The starting design is a 90-residue helical minibinder with no well-defined position on its target, a cytochrome b5 heme-binding domain-containing protein from core chlorophytes. All structures and binding outcomes described here are computed predictions, not measurements.

Target sequence: MSLELTLDQLKAFDGSKPEGTIYISVKGVIYDVTSGSDFYGPGSGYHIFAGKEASRALALMSLKQEDCTGNLEGLTEAQLETLASWEAKFALKYQVVGRLLQVDAEGRAVWDYSSAAC

Starting binder sequence: MKYYKEIAKLKTVEEMKKAIAKMTIKELLEFAEEVVEAAKGNKELEEKAKAAKLMTKMFKDLSEEEFKKNMVVRQSIKLLAKVMKELKKQ

A model of the two together, with the target as the first chain:
């Protein structure tokens, strides 16, 4: 069964709930990274990605909160290839649980991943 | 700081990248730790070194051949070389 979560719904899966569930979205695909809590859990080095769409940050090799978006505009070919390496790693290591909802009911922009050269 | 001292003898980012790229997975992880340690006291450089170390560590389970080709690893090496260059200015 596949979930469809908005960005607001995704934020709840940051490891703060009693069950400790952590989700990360990469190019709109949501992964259960709870087994990686040493990296993504509260107080850990990559916690900034927990409950977030992390595509831009992963492509940029950034740990800045403002880079946790799906916006791929202005990325170089090398940065897009870096993101593809992360996608492959996540797909190998973690279970896919769903997809980020592409258009919300308020008409808010969904990230356009079609501009990537892959 | 065994690997740090050897790389610090080089003058350009490109020379540093090439030398770092010859390291094994184990050597690179040790080198990345040395760069993090050397960057203490400079928050921006320390954060960049930590990012490179952690991102490289995520791919440590690859073969040595696959590791050298992996784009995240290659970008981590570039980032470590840039941090090294900045540290030498100080």

Each mutant is made from the running best and compared with it. The changed residues always belong to the binder, and the partners they touch to the target.

## Asn70His

Asn70 lies in a binder loop and, with the complex undefined, has no partners to assign. The mutant is predicted to bind worse than the start. It finds no settled position either, so there are no contacts to explain the difference.

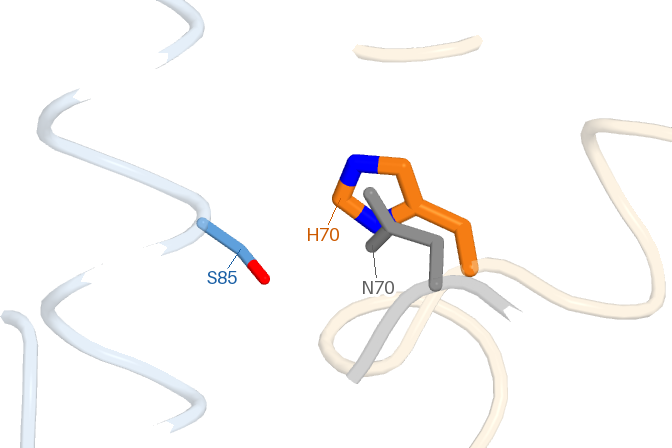
Asn70His, with the old side chain in gray, the new one in orange and target Ser85 in blue. Throughout, dashed lines are the polar contacts of just the one model drawn; the discussion ignores those that don't recur across predictions.

## Met55Ser

Met55, in the binder's fourth helix, likewise has no reliable contacts. Predicted affinity rises, and this mutant becomes the running best. The binder now settles on the target, with Ser55 making a backbone hydrogen bond to Tyr46 and resting against Trp86. The shorter side chain may let helix 4 approach these aromatic residues more closely.

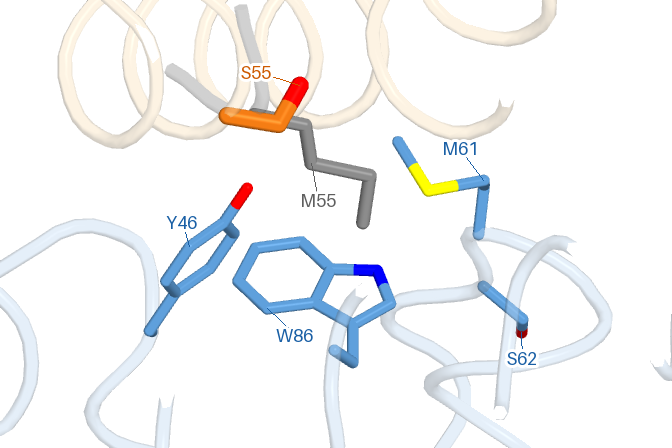
Met55Ser with target Tyr46, Met61, Ser62 and Trp86.

## Met58Arg

One turn along helix 4, Met58 nestles against target Phe39, Tyr40, Trp86 and Lys89, with a backbone hydrogen bond to the last. The modelled interaction gets much weaker. No dependable arrangement remains, plausibly because a long, positive side chain is ill suited to an aromatic pocket edged by a lysine.

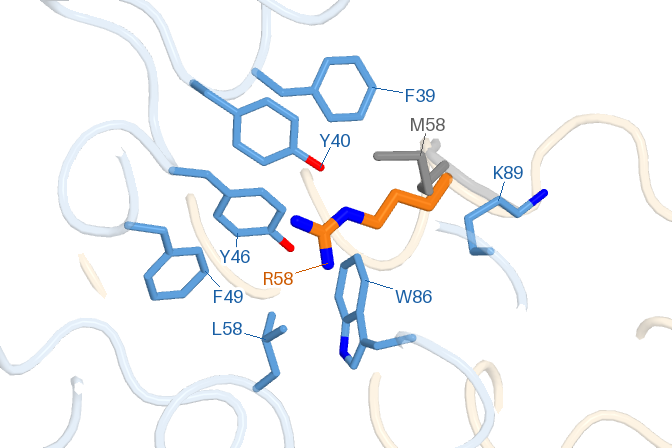
Met58Arg overlaid on the earlier design's pose, with target Phe39, Tyr40, Tyr46, Trp86 and Lys89.

## Gln75Leu

Gln75, in helix 6, only grazes target Met61, Ala78 and Thr82. With leucine here, predicted affinity falls sharply. The binder loses its defined position, which such light contacts hardly explain, though the site may need a polar group.

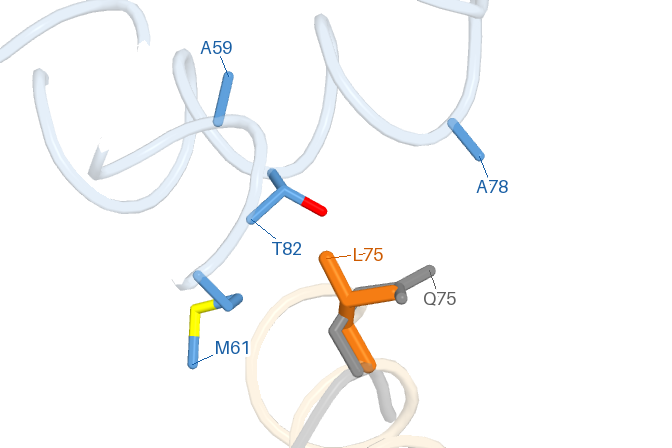
Gln75Leu superposed on the earlier pose, beside target Ala59, Met61, Ala78 and Thr82.

## Lys48Met + Val72Trp

Lys48 in helix 4 has no regular partner, while Val72 in helix 6 sits among target Met61, Thr82, Ser85 and Trp86. The predicted effect is strongly negative, and the complex becomes ill defined. Crowding by the large indole is the likelier cause, although the two changes are not separated.

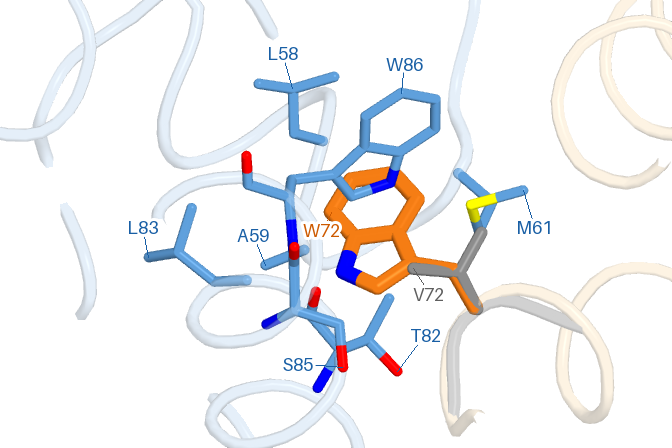
Val72Trp placed on the earlier pose, with target Met61, Thr82, Ser85 and Trp86.

## Met71Gln + Val72Tyr

These are neighbours in helix 6: Met71 leans on target Glu81 and Thr82, and Val72 on Met61, Thr82, Ser85 and Trp86. The modelled interface deteriorates badly, leaving no clear docking geometry. A ring may again be too much for the valine's space, but the change at 71 could contribute.

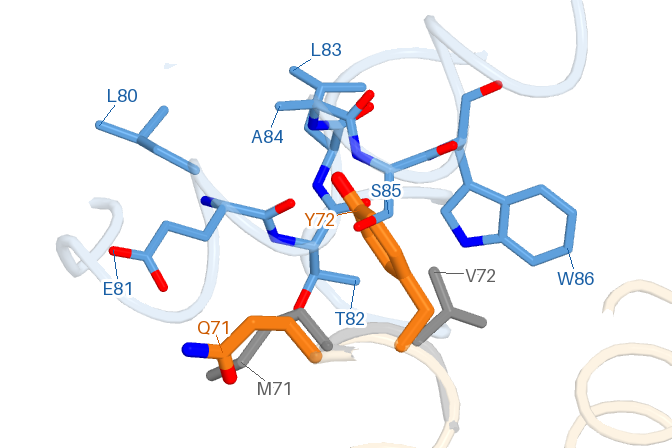
Met71Gln + Val72Tyr overlaid on the earlier pose, near target Glu81, Thr82, Ser85 and Trp86.

## Asp61Glu + Val72Leu

The binder's loop residue Asp61 forms a salt bridge with target Lys89, and Val72 lies between Met61 and the target helix bearing Trp86. This mutant is predicted to bind worse. Glu61 holds no lasting contact, and Leu72 keeps only Ser85 and Trp86. Binder Ser55 and Phe59 also come away from Trp86, and Met71 from Thr82, suggesting that the longer side chains disturb the surrounding fit.

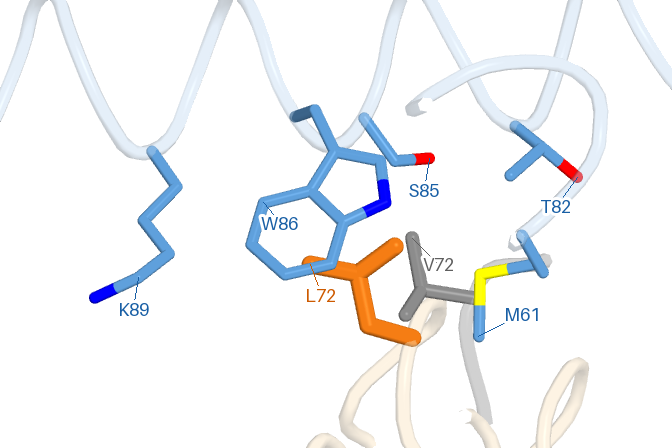
Val72Leu with target Met61, Thr82, Ser85, Trp86 and Lys89.

## Met58Glu

An acid replaces the methionine that lies against target Phe39, Tyr40, Trp86 and Lys89. Predicted affinity falls steeply, and the binder can no longer be placed with confidence. Lost nonpolar packing may play a part in this sequence, but there are no contacts to confirm it.

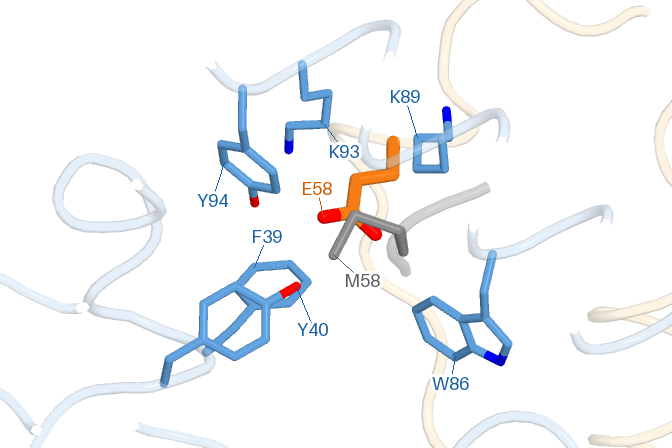
Met58Glu superposed on the earlier pose, with target Phe39, Tyr40, Trp86, Lys89, Lys93 and Tyr94.

## Ala51Glu + Phe59Met + Gln75Ser

In helix 4, Ala51 touches target Leu63 and makes a backbone hydrogen bond to Tyr46, while Phe59 rests on Trp86 and Lys89. Gln75 brushes Met61, Ala78 and Thr82. Together the changes make the modelled interaction far weaker, with no settled complex. A charge beside Leu63, a missing ring or a lost amide could each be responsible.

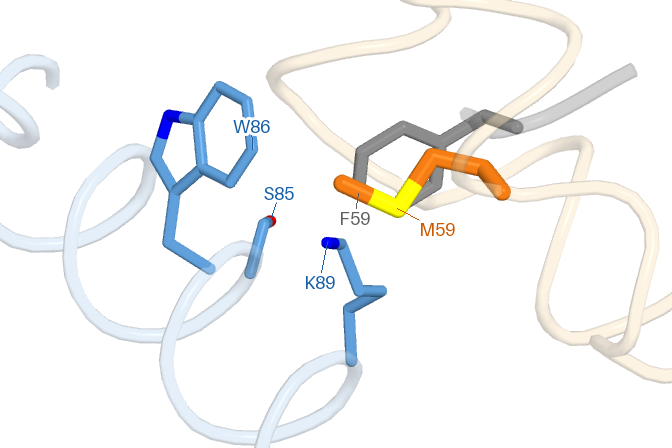
Phe59Met with target Ser85, Trp86 and Lys89.

## Lys50Met + Met58Glu

Lys50 in helix 4 has no consistent partner, and Met58 occupies the pocket of target Phe39, Tyr40, Trp86 and Lys89. Predicted affinity is essentially unchanged, so the Met55Ser design remains the running best.

Glu58 now lies against Phe39 and Trp86, hydrogen bonds to Tyr40 and Tyr94, and forms a salt bridge with Lys93, so the pocket can supply polar partners for an acid. Only Lys50Met distinguishes this mutant from Met58Glu alone, yet its faint touch on target Leu63 does not explain the recovery.

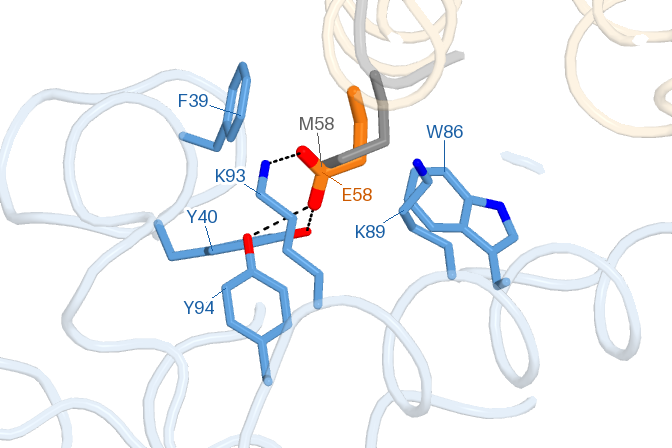
Met58Glu among target Phe39, Tyr40, Trp86, Lys89, Lys93 and Tyr94.

## Val72Phe

Here the only change is to Val72, which contacts target Met61, Thr82, Ser85 and Trp86. The mutant is predicted to bind much worse and has no reliable placement. Phenylalanine keeps the position nonpolar, so size or shape is the probable problem, consistent with the tryptophan, tyrosine and leucine mutants.

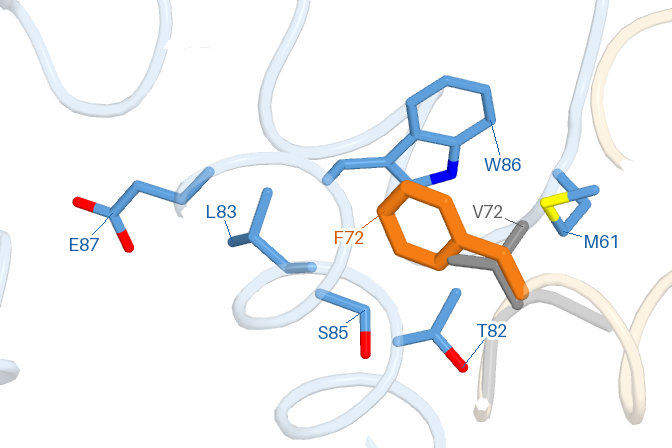
Val72Phe laid over the earlier pose, with target Met61, Thr82, Ser85 and Trp86.

## Leu28Phe + Met71Ala

Leu28 in helix 3 makes no sustained contact with the target, whereas Met71 lies along Glu81 and Thr82. The modelled interface improves, and both changes enter the running best.

Phe28 still has no partner, and Ala71 touches just Glu81. Binder Ser55 gains a hydrogen bond to Tyr46, and Gln75 now presses on Met61 and hydrogen bonds to Thr82, although Val72 loses Ser85. Trimming residue 71 may let helix 6 seat better, but an indirect effect of Phe28 is also possible.

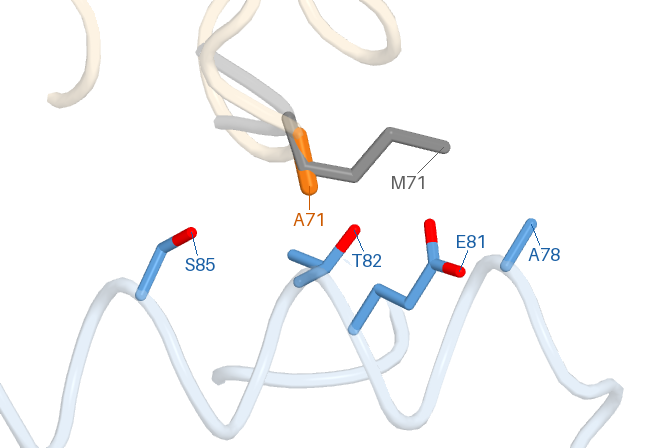
Met71Ala with target Ala78, Glu81, Thr82 and Ser85.

## Asp61Asn + Ala71Arg

Binder Asp61 pairs with target Lys89, and Ala71 sits against Glu81. The predicted effect is large and negative. Arg71 makes a salt bridge to Glu81 and reaches Thr82, but neutral Asn61 loses Lys89, and binder Phe59 leaves Ser85. The new ion pair apparently cannot offset the lost one, the added bulk at 71, or both.

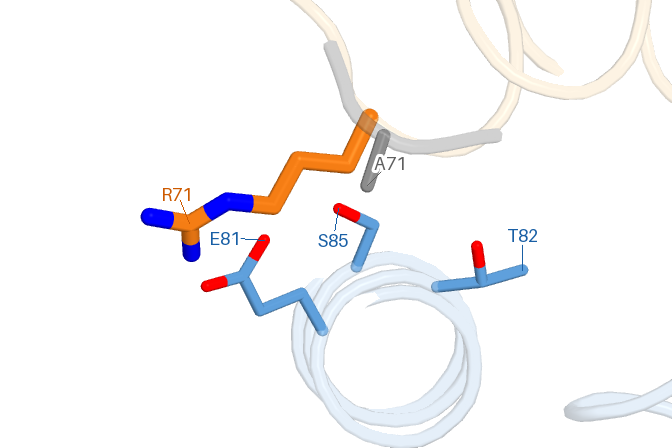
Ala71Arg with target Glu81, Thr82 and Ser85.

## Arg74Val + Gln75Tyr

In helix 6, Arg74 forms a salt bridge with target Glu81. Gln75 touches Met61 and hydrogen bonds to Thr82 and to the backbone of target Ala59. The modelled interaction gets weaker. Val74 has no steady partner and Tyr75 retains only the Met61 contact, so the loss of polar links is the likely cost, with neither change isolated.

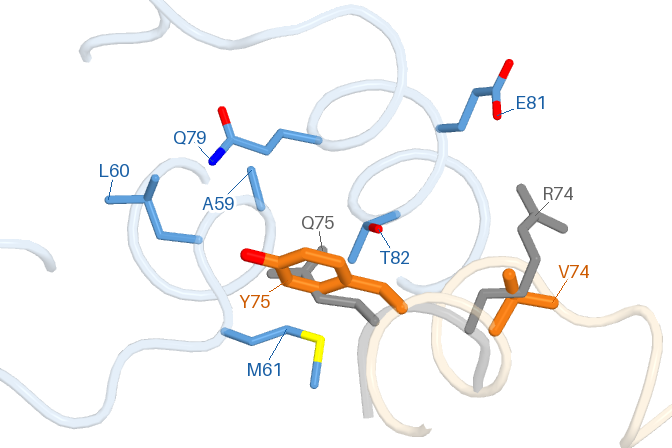
Arg74Val + Gln75Tyr with target Ala59, Met61, Glu81 and Thr82.

## Ala8Lys + Met58Val

Ala8 in helix 1 does not engage the target. Met58 contacts Phe39, Trp86 and Lys89, with its backbone hydrogen bond to the lysine. Predicted affinity rises, making this the running best.

Val58 keeps those interactions and adds target Tyr46, though hydrogen bonds from Ser55 to Tyr46 and from Gln75 to Thr82 are lost. Lys8 finds no partner, so a snugger fit of the compact, branched valine is the more plausible cause, if unproven.

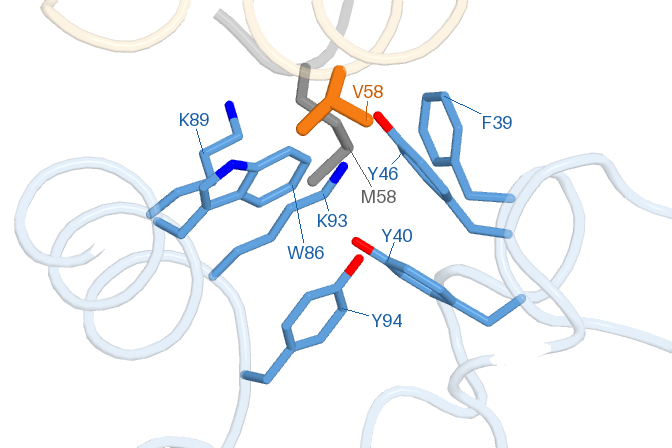
Met58Val with target Phe39, Tyr40, Tyr46, Trp86 and Lys89.

## Glu47Trp + Ala51Thr + Leu54Thr

These positions run along one face of helix 4. Glu47 skims target Leu63 and Lys64, Ala51 touches Leu63, and Leu54 covers Gly45, Tyr46 and Leu63. The modelled interface deteriorates severely.

Trp47 rests on Leu63, Thr51 moves to Met61, and Thr54 keeps only Tyr46, while Ser55 regains its hydrogen bond to that tyrosine. Losing leucine's broad cover of the target loops may outweigh the gains, though any of the changes could contribute.

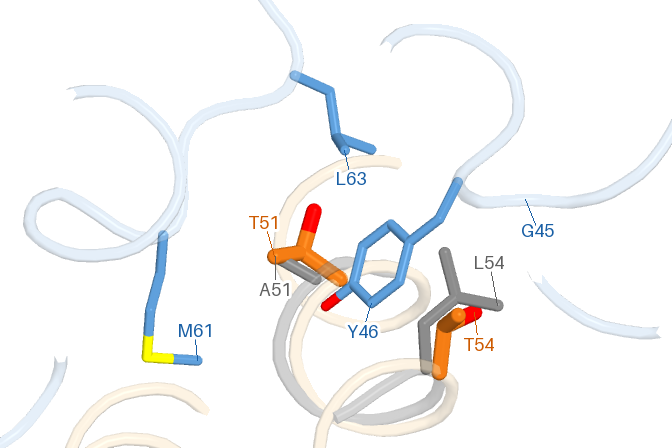
Ala51Thr + Leu54Thr with target Gly45, Tyr46, Met61 and Leu63.

## Val58Leu + Lys88Glu

Val58 sits among target Phe39, Tyr46, Trp86 and Lys89, while binder Lys88, late in helix 6, has no stable contact. The pair is predicted to bind far worse. Leu58 keeps the aromatic contacts and backbone hydrogen bond but no longer packs against Lys89. Glu88 stays unengaged, and Ala51 gains a backbone hydrogen bond to Tyr46. These modest shifts do not account for so large a drop; leucine's shape or the charge reversal may matter.

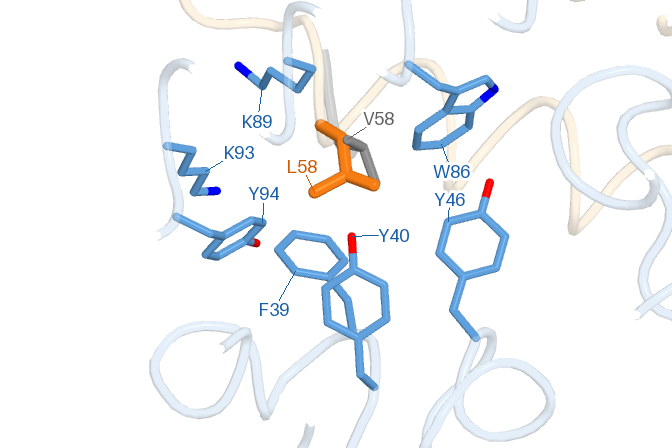
Val58Leu with target Phe39, Tyr40, Tyr46, Trp86 and Lys89.

## Glu47Gln + Thr56Ala + Ser76Ala

In helix 4, Glu47 lightly touches target Leu63 and Lys64, and Thr56 has no regular partner. Ser76 in helix 6 just reaches Met61. The modelled interaction gets stronger, and all three changes are kept.

Gln47 now settles on Leu63 and Ala76 on Met61. Gln75 gains hydrogen bonds to Thr82 and the backbone of target Ala59, while Val72 loses Met61. Removing a charge and a hydroxyl beside nonpolar target residues may allow closer packing, but no single change can be credited.

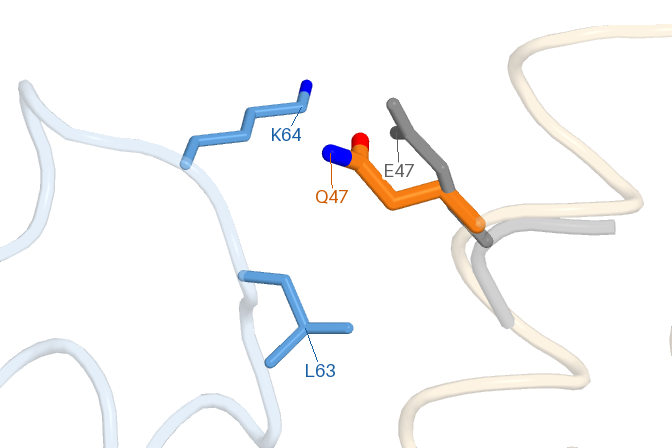
Glu47Gln with target Leu63 and Lys64.

## The best design and what the target wants

The overall best carries Ala8Lys + Leu28Phe + Glu47Gln + Met55Ser + Thr56Ala + Met58Val + Met71Ala + Ser76Ala. It is predicted to bind far better than the start, through a confidently modelled interface.

Final binder sequence: MKYYKEIKKLKTVEEMKKAIAKMTIKEFLEFAEEVVEAAKGNKELEQKAKAAKLSAKVFKDLSEEEFKKNAVVRQAIKLLAKVMKELKKQ

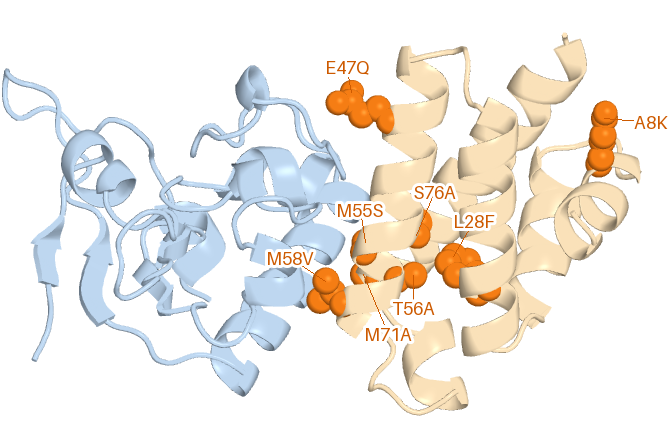
The final complex, with the target pale blue, the binder pale orange and side chains that differ from the start as orange spheres.

The predictions favor two helices spanning a largely nonpolar target surface formed by Phe39, Tyr46, Met61, Leu63 and Trp86. On binder helix 4, neutral Gln47, small Ala51 and hydrophobic Leu54 cover Leu63, and Lys57 leans on Phe39. A small residue suits position 55, where serine alone is enough to produce a defined complex. Compact Val58 fits the aromatic pocket, and the ring of Phe59 lies against target Ser85, Trp86 and Lys89.

On helix 6, the predictions favor small nonpolar side chains at 71, 72 and 76, with Val72 against target Thr82 and Trp86, and Ala76 joining Leu79 on Met61. Polar groups belong where they have partners: Arg74 with target Glu81, and Gln75 with target Thr82 and the Ala59 backbone.

The clearest things to avoid, as modelled, are an aromatic ring at 72, arginine at 58 and leucine at 75. Glutamate at 58 is tolerated only alongside Lys50Met, and brings no gain. Replacing binder Leu54, Phe59, Asp61 or Arg74 also looks unfavorable, although each was changed only in combination.